The target is the reductase component of 3-hydroxy-9,10-secoandrosta-1,3,5(10)-triene-9,17-dione monooxygenase, from Alphaproteobacteria.

Target sequence: MPFDHRQFRDVMGSFATGVAVATARDAAGRPAGVTVSSFTSVSLDPPLILFCLEWVAETWPAFRDGTHFAVNILAEGQAATSSRFASVRLDRWAGVEYREGLHGCPLLTDSVGWVVCRKETVHEGGDHAIIVGRVEALESDPTRAPLLHFRGAYGRFDRAG

Starting minibinder: GIFKSDAEWERFLRRQVEEIERNRRRYVDQARRQGDYDEVREAEAYYRRKLRRYAEVIAETEAPVAAEEAAQ

In silico complex, binder last:
């Protein structure tokens, strides 16, 4: 193999990203959430986005079986929220402040913005599912700055200078 | 969508496990040949965790499929 897992992660980590939490409801109606950095826009018309999720993630059944999900774009003050939804915890939602969005999708408070999607398609991406969503509602808060992730560290956005 | 049945999902997971096992052998063997024993240890731990997680998910879906296959 021409490179190892560390080199792959190092090169991919050179692409700074925002941080997002994908949210949905499971079959029992309980909230599900998972931190992702793989969120991106796909199309304007129709309005499509995607994110990627490990096939064996604890949250996969909620995204596999549900018809709708949200993606919550985290603000610079939400690093703890990012770590919470990246971890494997039974009480991941305990004390988390959120409201119901369209189709009951959980919307985390204090985010930079969010989209609510109908699941459009799911594609095989090696050890991840590529989940494409058609956007049905969205909002942003222009007063908030984003949480960034670069080379394994959280960062803040510094506008042009 | 992508999976029409629990049986199809389980077969997909088992194919994933086969690919992971092939990748493990190739990767770890290369690290051993290079004498990089810290990498061997880290790679073994990585693949052990990954394969354990796949086995757990398969077990959660396997019983109905195994019973169906045995009934044939």
């Amino acid at each position: 193999m021409p490179f190892d897992h560390r080199q792959f992660r190092d090169v991919m980590g050179s692409f700074a990203t925002g941080v997002a939490v994908a949210t949905a409801r499971d079959a029992a109606g309980r909230p599900a959430g998972v931190t992702v950095s793989s969120f991106t826009s796909v199309s304007l018309d129709p309005p499509l986005i995607l994110f990627c999720l490990e096939w064996v993630a604890e949250t996969w059944p909620a995204f596999r079986d549900g018809t709708h999900f949200a993606v919550n774009i985290l603000a610079e003050g939400q690093a703890a929220t990012s770590s919470r939804f990246a971890s494997v915890r039974l009480d991941r939602w305990a004390g988390v402040e959120y409201r119901e969005g369209l189709h009951g999708c959980p919307l985390l408070t204090d985010s930079v913005g969010w989209v609510v999607c109908r699941k459009e398609t799911v594609h095989e991406g090696g050890d991840h599912a590529i989940i494409v969503g058609r956007v049905e509602a969205l909002e942003s808060d222009p007063t908030r700055a984003p949480l960034l992730h670069f080379r394994g560290a959280y960062g803040r956005f510094d506008r042009a200078g | 969508g992508i999976f029409k049945s629990d049986a199809e999902w389980e077969r997909f997971l088992r194919r994933q496990v086969e690919e992971i096992e092939r990748n493990r052998r190739r990767y770890v063997d290369q690290a051993r040949r290079q004498g990089d024993y810290d990498e061997v240890r880290e790679a073994e731990a990585y693949y052990r965790r990954k394969l354990r997680r796949y086995a757990e998910v398969i077990a959660e879906t396997e019983a109905p499929v195994a019973a169906e296959e045995a009934a044939q």

None of these binders has been made or tested, so every structure and every effect on binding is a prediction.

The first step is W9V, in the binder's first helix, and the modelled interface deteriorates sharply. W9 lies against two target tryptophans, W55 in a loop and W60 in a helix. With valine there, the binder has no reliable predicted placement. A small branched side chain probably cannot replace the broad surface that tryptophan offers these rings. The starting design remains the running best.

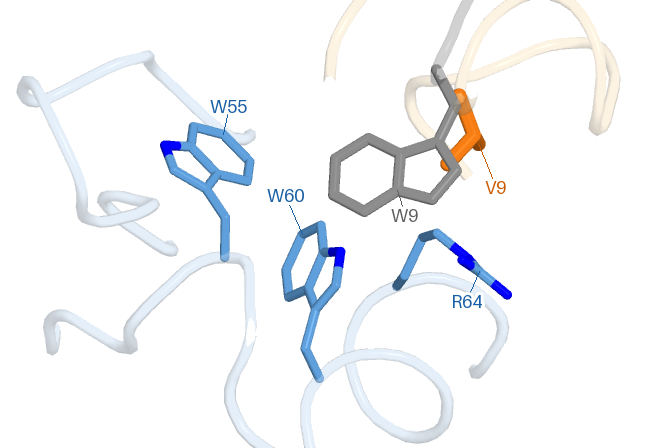
W9V beside target W55, W60 and R64, with the old side chain in gray, the new one in orange and the target's residues in blue. The close-ups each come from a single predicted structure, whose polar contacts are dashed; some don't hold up in repeat predictions, and the text doesn't count them.

Next comes A43L, in the second helix, which is expected to help. Alanine makes no lasting contact with the target, whereas leucine reaches target H5 and packs against it. Nearby, binder Y47 loses its hydrogen bond to H5, but binder Q30 now rests against target D4. Binder E39 is no longer close to the like charge of D4, and instead packs on target R6 and adds a salt bridge to R9. The larger nonpolar side chain seems to fill a gap and let its neighbours settle more favorably. A43L joins the running best.

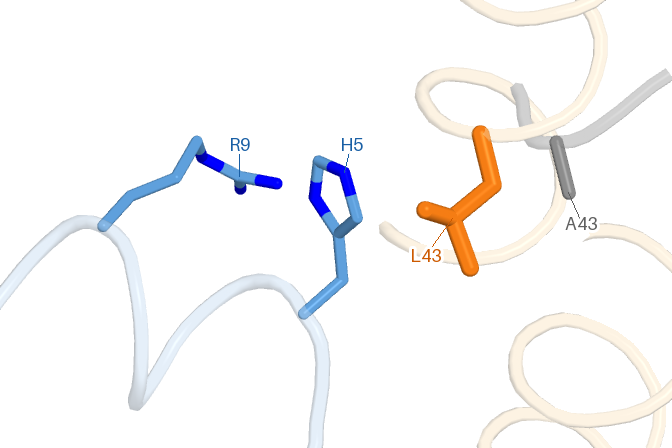
A43L with target H5 and R9.

With Q16M, in the first helix, the modelled interface improves. Glutamine makes a hydrogen bond to the backbone of target G126, and methionine trades that bond for packing against G126 and D127. Farther along the helix, binder Q34 gains a hydrogen bond to target D4. An exposed hydrogen bond competes with water and is often worth little, which may be why covering this loop serves better. Q16M is carried forward.

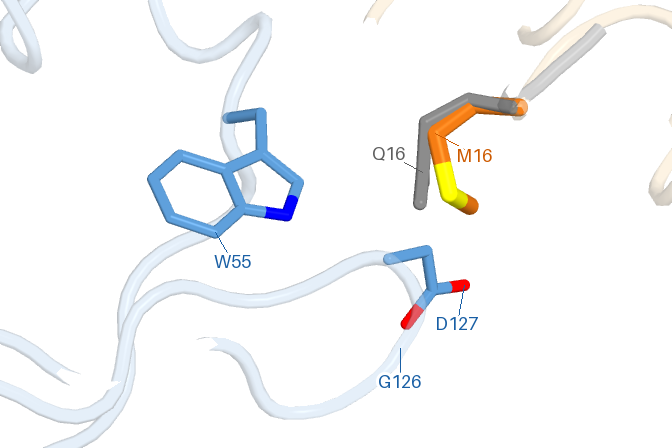
Q16M with target W55, G126 and D127.

V65I, near the far end of the second helix, leaves the modelled interface about the same. Neither side chain touches the target consistently, so the extra carbon has nothing there to pack against. The running best keeps valine.

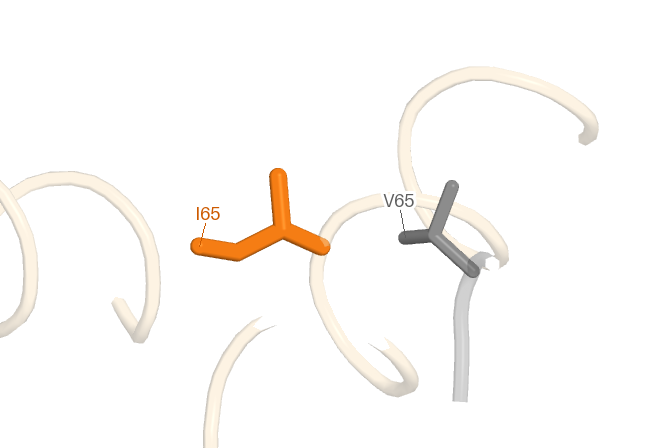
V65I, with the old binder laid onto the new pose and no target residue near enough to draw.

The following step, Q34K, is expected to make little difference. At the end of the first helix, the glutamine's hydrogen bond to target D4 becomes a salt bridge from lysine. Opposite charges attract, but both must shed some water to pair, and the exchange seems to come out even. The change is not adopted.

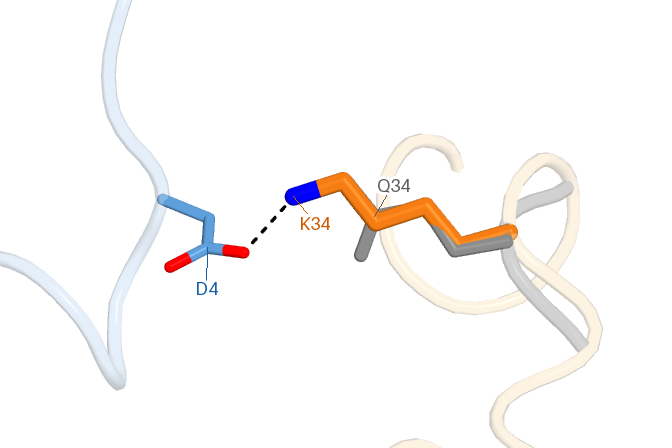
Q34K beside target D4.

R14Q, P64A, V65I and E68Q are then made together, and the modelled interface improves. Position 14 is in the first helix and the others are late in the second. None has a persistent target contact before or after, so contacts do not explain the gain. Alanine suits a helix better than proline, and an effect on the binder's own fold is possible. However, only V65I has been tried alone, without effect, and no single change can take the credit. All four enter the running best.

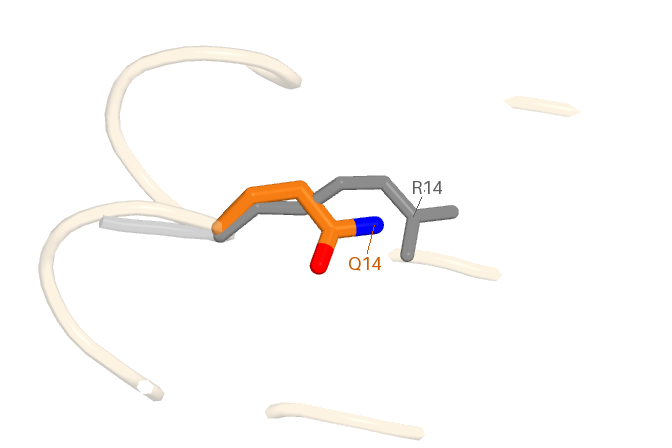
R14Q, with no target residue close enough to be drawn.

Q34K is tried on this updated binder, and the modelled interface holds steady. Once more a salt bridge to target D4 replaces the hydrogen bond. The agreement between the two backgrounds suggests that D4 is served equally well by a neutral or a positive partner here. Q34 stays.

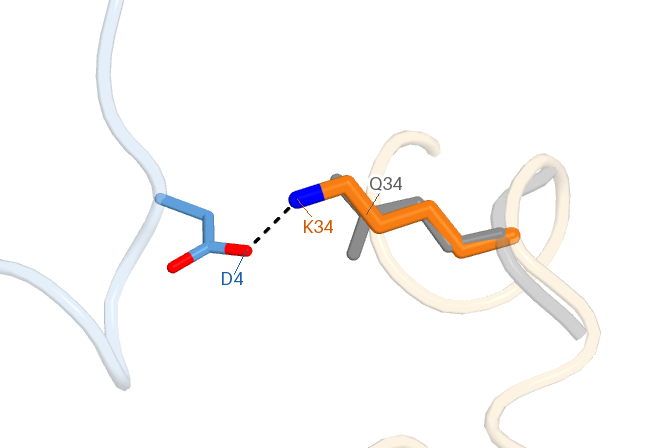
Q34K and target D4 in the updated complex.

The combination of W9Y, F12G, Y27D and Q30M, all in the first helix, is expected to hurt badly. Y9 still packs on target W60, but exchanges packing on W55 for a hydrogen bond to its backbone. F12 covers target W55 and E124, while glycine, with no side chain, only grazes W55. Y27 lies across target M1, D4 and H5, while aspartate merely brushes H5. M30 loses both the glutamine's hydrogen bond to the target F3 backbone and its packing on D4.

Binder L43 also comes away from H5, and the polar links from binder Q34 and E39 to target D4 and R9 break. New contacts near the binder's N-terminus, including a salt bridge from its D6 to target R64, do not compensate. Lost aromatic surface is a likely cause, though the blame cannot be divided among the changes. The running best is unchanged.

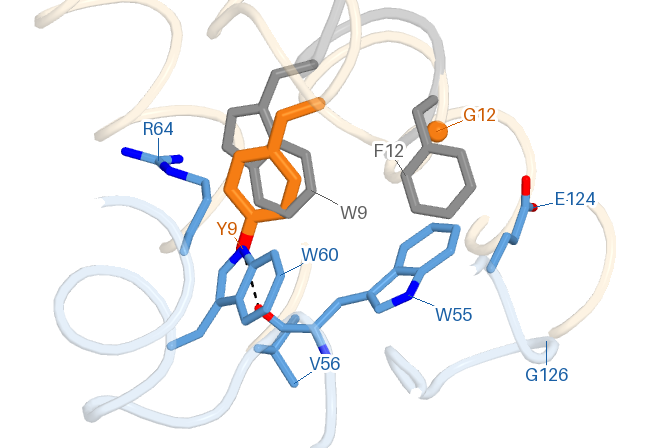
W9Y and F12G with target W55, V56, W60, R64, E124 and G126.

When Y27K, Q34H, L43Q and K50D are introduced together, the modelled interface deteriorates greatly. K27 only skims target M1 and F3, H34 does not keep the hydrogen bond to target D4, and Q43 makes just glancing contact with target H5. In the second helix, K50 both packs on target D127 and forms a salt bridge with it. Aspartate is shorter, shares the charge of D127 and makes no stable contact. Binder D36 also loses its salt bridge to target R6, although binder E42 gains one. Several supports weaken at once, so their separate costs are unknown. The set is discarded.

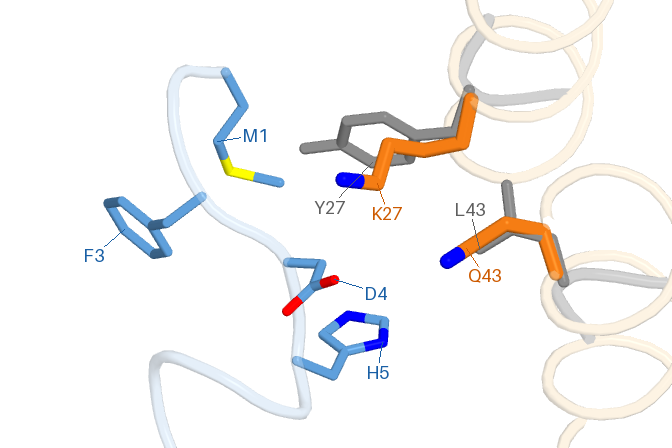
Y27K and L43Q with target M1, F3, D4 and H5, the old binder laid onto the new pose.

A step in the second helix combines E39D, L43D, K50W and V57I, and is expected to hurt severely. The shorter D39 keeps its hold on target R6 but no longer pairs with R9. D43 makes a hydrogen bond to target H5 in place of leucine's packing. W50 gives up D127 and scarcely reaches target E54, while I57 packs on target V56 just as valine does. Binder Q30 and Q34 also let go of target D4, and binder D36 of R6. The lost charge pairs and packing plausibly outweigh the new hydrogen bond, and none of these changes is kept.

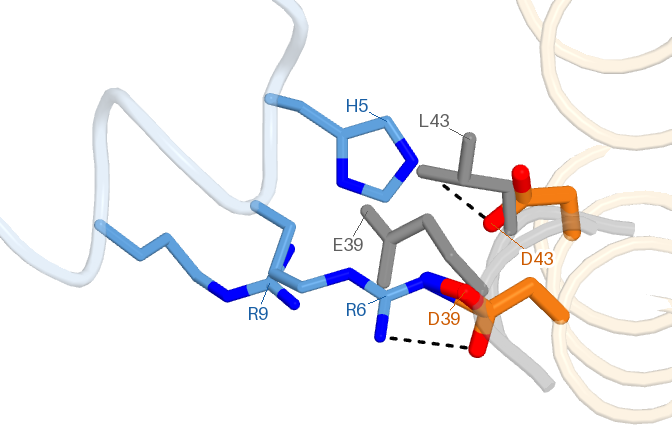
E39D and L43D with target H5, R6 and R9.

E19T has no appreciable effect on the modelled interface. This first-helix position stays out of regular contact with the target as either residue, so its negative charge appears to matter little. The running best retains E19.

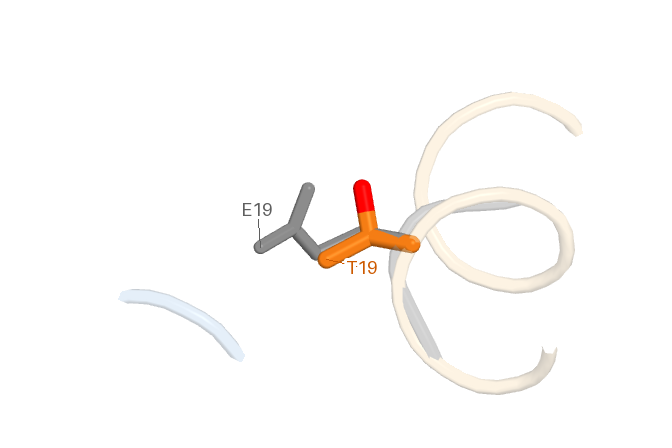
E19T, with no target residue within drawing range.

One helical turn along, N23T is expected neither to help nor to hurt. One small polar side chain replaces another, and neither engages the target in a lasting way. Asparagine remains.

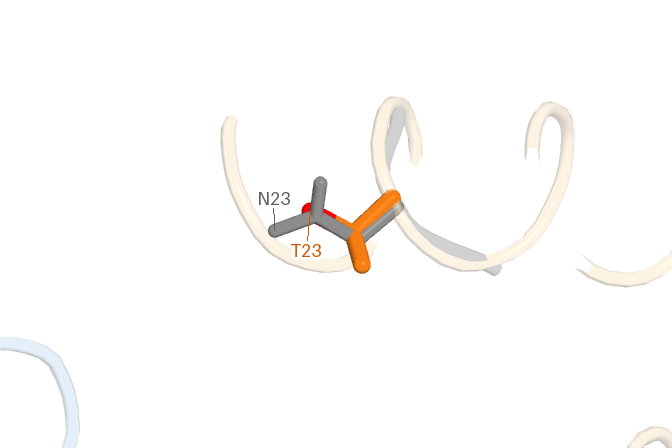
N23T, with no target residue near enough to show.

With Y27M, Y46F, K50E and Y54W, the modelled interface deteriorates drastically. No dependable bound arrangement is predicted, so only the old contacts can guide an explanation. Y27 covers target M1, D4 and H5, Y46 lightly touches H5, K50 pairs with target D127, and Y54 rests on target V56. Glutamate at 50 could repel D127, the loss of the ring at 27 could loosen the packing, and tryptophan might crowd V56. This step cannot distinguish among those possibilities, and the running best stands.

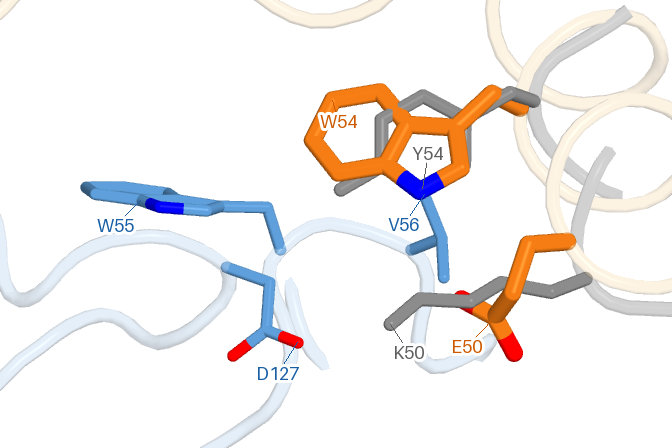
Y54W and K50E with target W55, V56 and D127.

R52A leaves the modelled interface essentially as it is. Although position 52 sits between K50 and R53, which both touch the target, neighbouring residues in a helix point in different directions. Neither arginine nor alanine makes a sustained contact from here, and the change is not taken up.

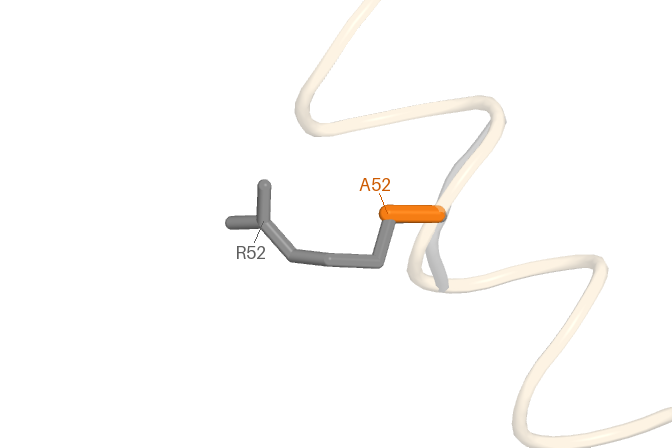
R52A, with no target residue close enough to appear.

For M16V, the expected effect is about neutral. Valine still packs on target D127 but does not keep methionine's contact with G126. Since methionine is predicted to do better than glutamine, and valine to match methionine, the useful feature seems to be a nonpolar side chain against D127, whether long or short. The running best keeps M16.

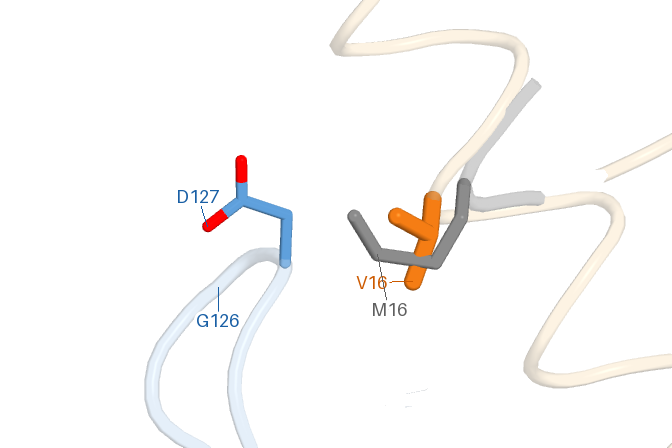
M16V with target G126 and D127.

Making F3A, L13F, Y27F and Y54M together is expected to hurt greatly, and no trustworthy complex is predicted. In the running best, the binder's F3 packs on target W55 from the N-terminal loop, L13 grazes target V56, Y27 lies over target M1, D4 and H5, and Y54 packs on V56. The changes remove rings at 3 and 54, add bulk at 13 and take the hydroxyl from 27. Three of them border target W55 or V56, so disturbed packing on that loop is a reasonable guess, but even the mild Y27F cannot be cleared. All are dropped.

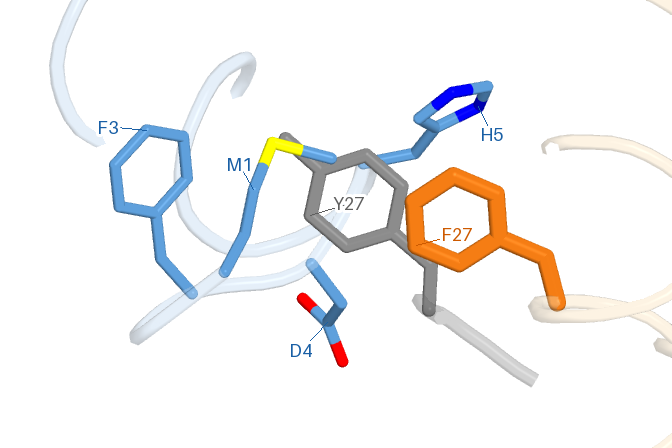
Y27F with target M1, F3, D4 and H5.

Under F12V alone, the modelled interface deteriorates steeply. Phenylalanine spans target W55 and E124, whereas valine loses W55 and hardly reaches E124. The effect spreads: binder I2 leaves target H123, and binder Q30 and Q34 leave target D4, with only new packing of binder Y46 on H5 in return. Together with the lost packing seen for glycine, this suggests that a large side chain at 12 helps seat the whole helix. F12 is retained.

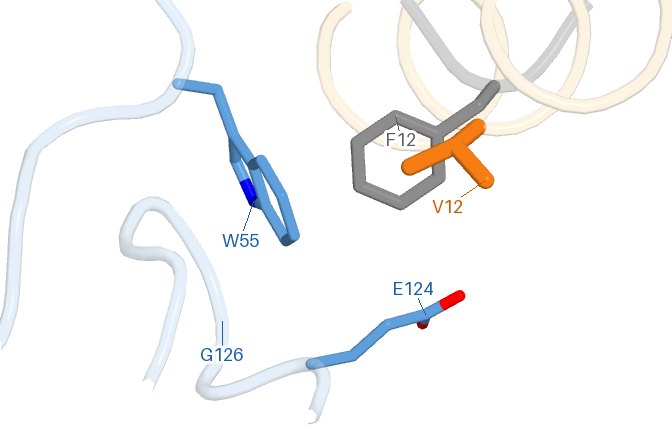
F12V with target W55, E124 and G126.

The best design overall carries R14Q, Q16M, A43L, P64A, V65I and E68Q. Its modelled interface is far better than that of the start and is predicted with confidence.

Final sequence: GIFKSDAEWERFLQRMVEEIERNRRRYVDQARRQGDYDEVRELEAYYRRKLRRYAEVIAETEAAIAAQEAAQ

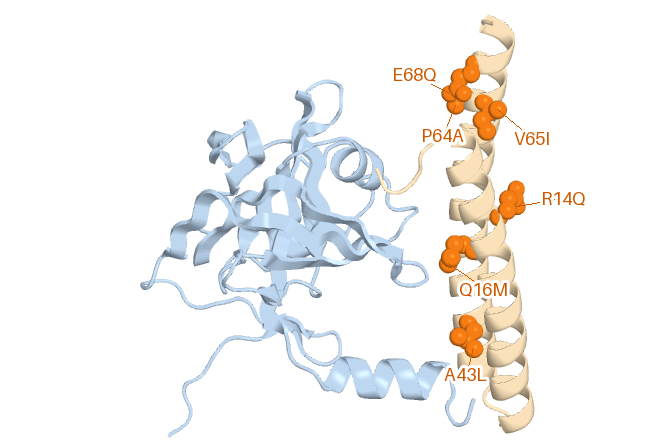
The whole final complex, with the target in pale blue, the binder in pale orange and the side chains that differ from the start as orange spheres.

The predictions favor a binder that covers target W55 and W60 with large aromatic side chains. W9 and F12 have the clearest support, since valine at either position alone is expected to hurt badly. Binder F3 adds to this patch, I2 lies on target V122 and H123, and R53, Y54 and V57 gather around target V56, though their individual worth is untested. Beside them, the target's G126–D127 loop favors a nonpolar residue at 16, either methionine or valine.

At the target's N-terminus, the predictions favor leucine at 43 against H5, alongside the rings of Y27 and Y47. Polar partners surround this packing: binder Q30 for the target F3 backbone, glutamine or lysine at 34 for target D4, and acidic D36 and E39 for target R6, with E39 also reaching R9. Binder K50 supplies a positive charge for target D127.

The main thing to avoid is shrinking the aromatics at 9 and 12. Replacing Y27 or K50, or making 43 polar, also looks risky, though that evidence comes only from combined changes. Single changes away from the target, at 19, 23, 52 and 65, offer no predicted gain.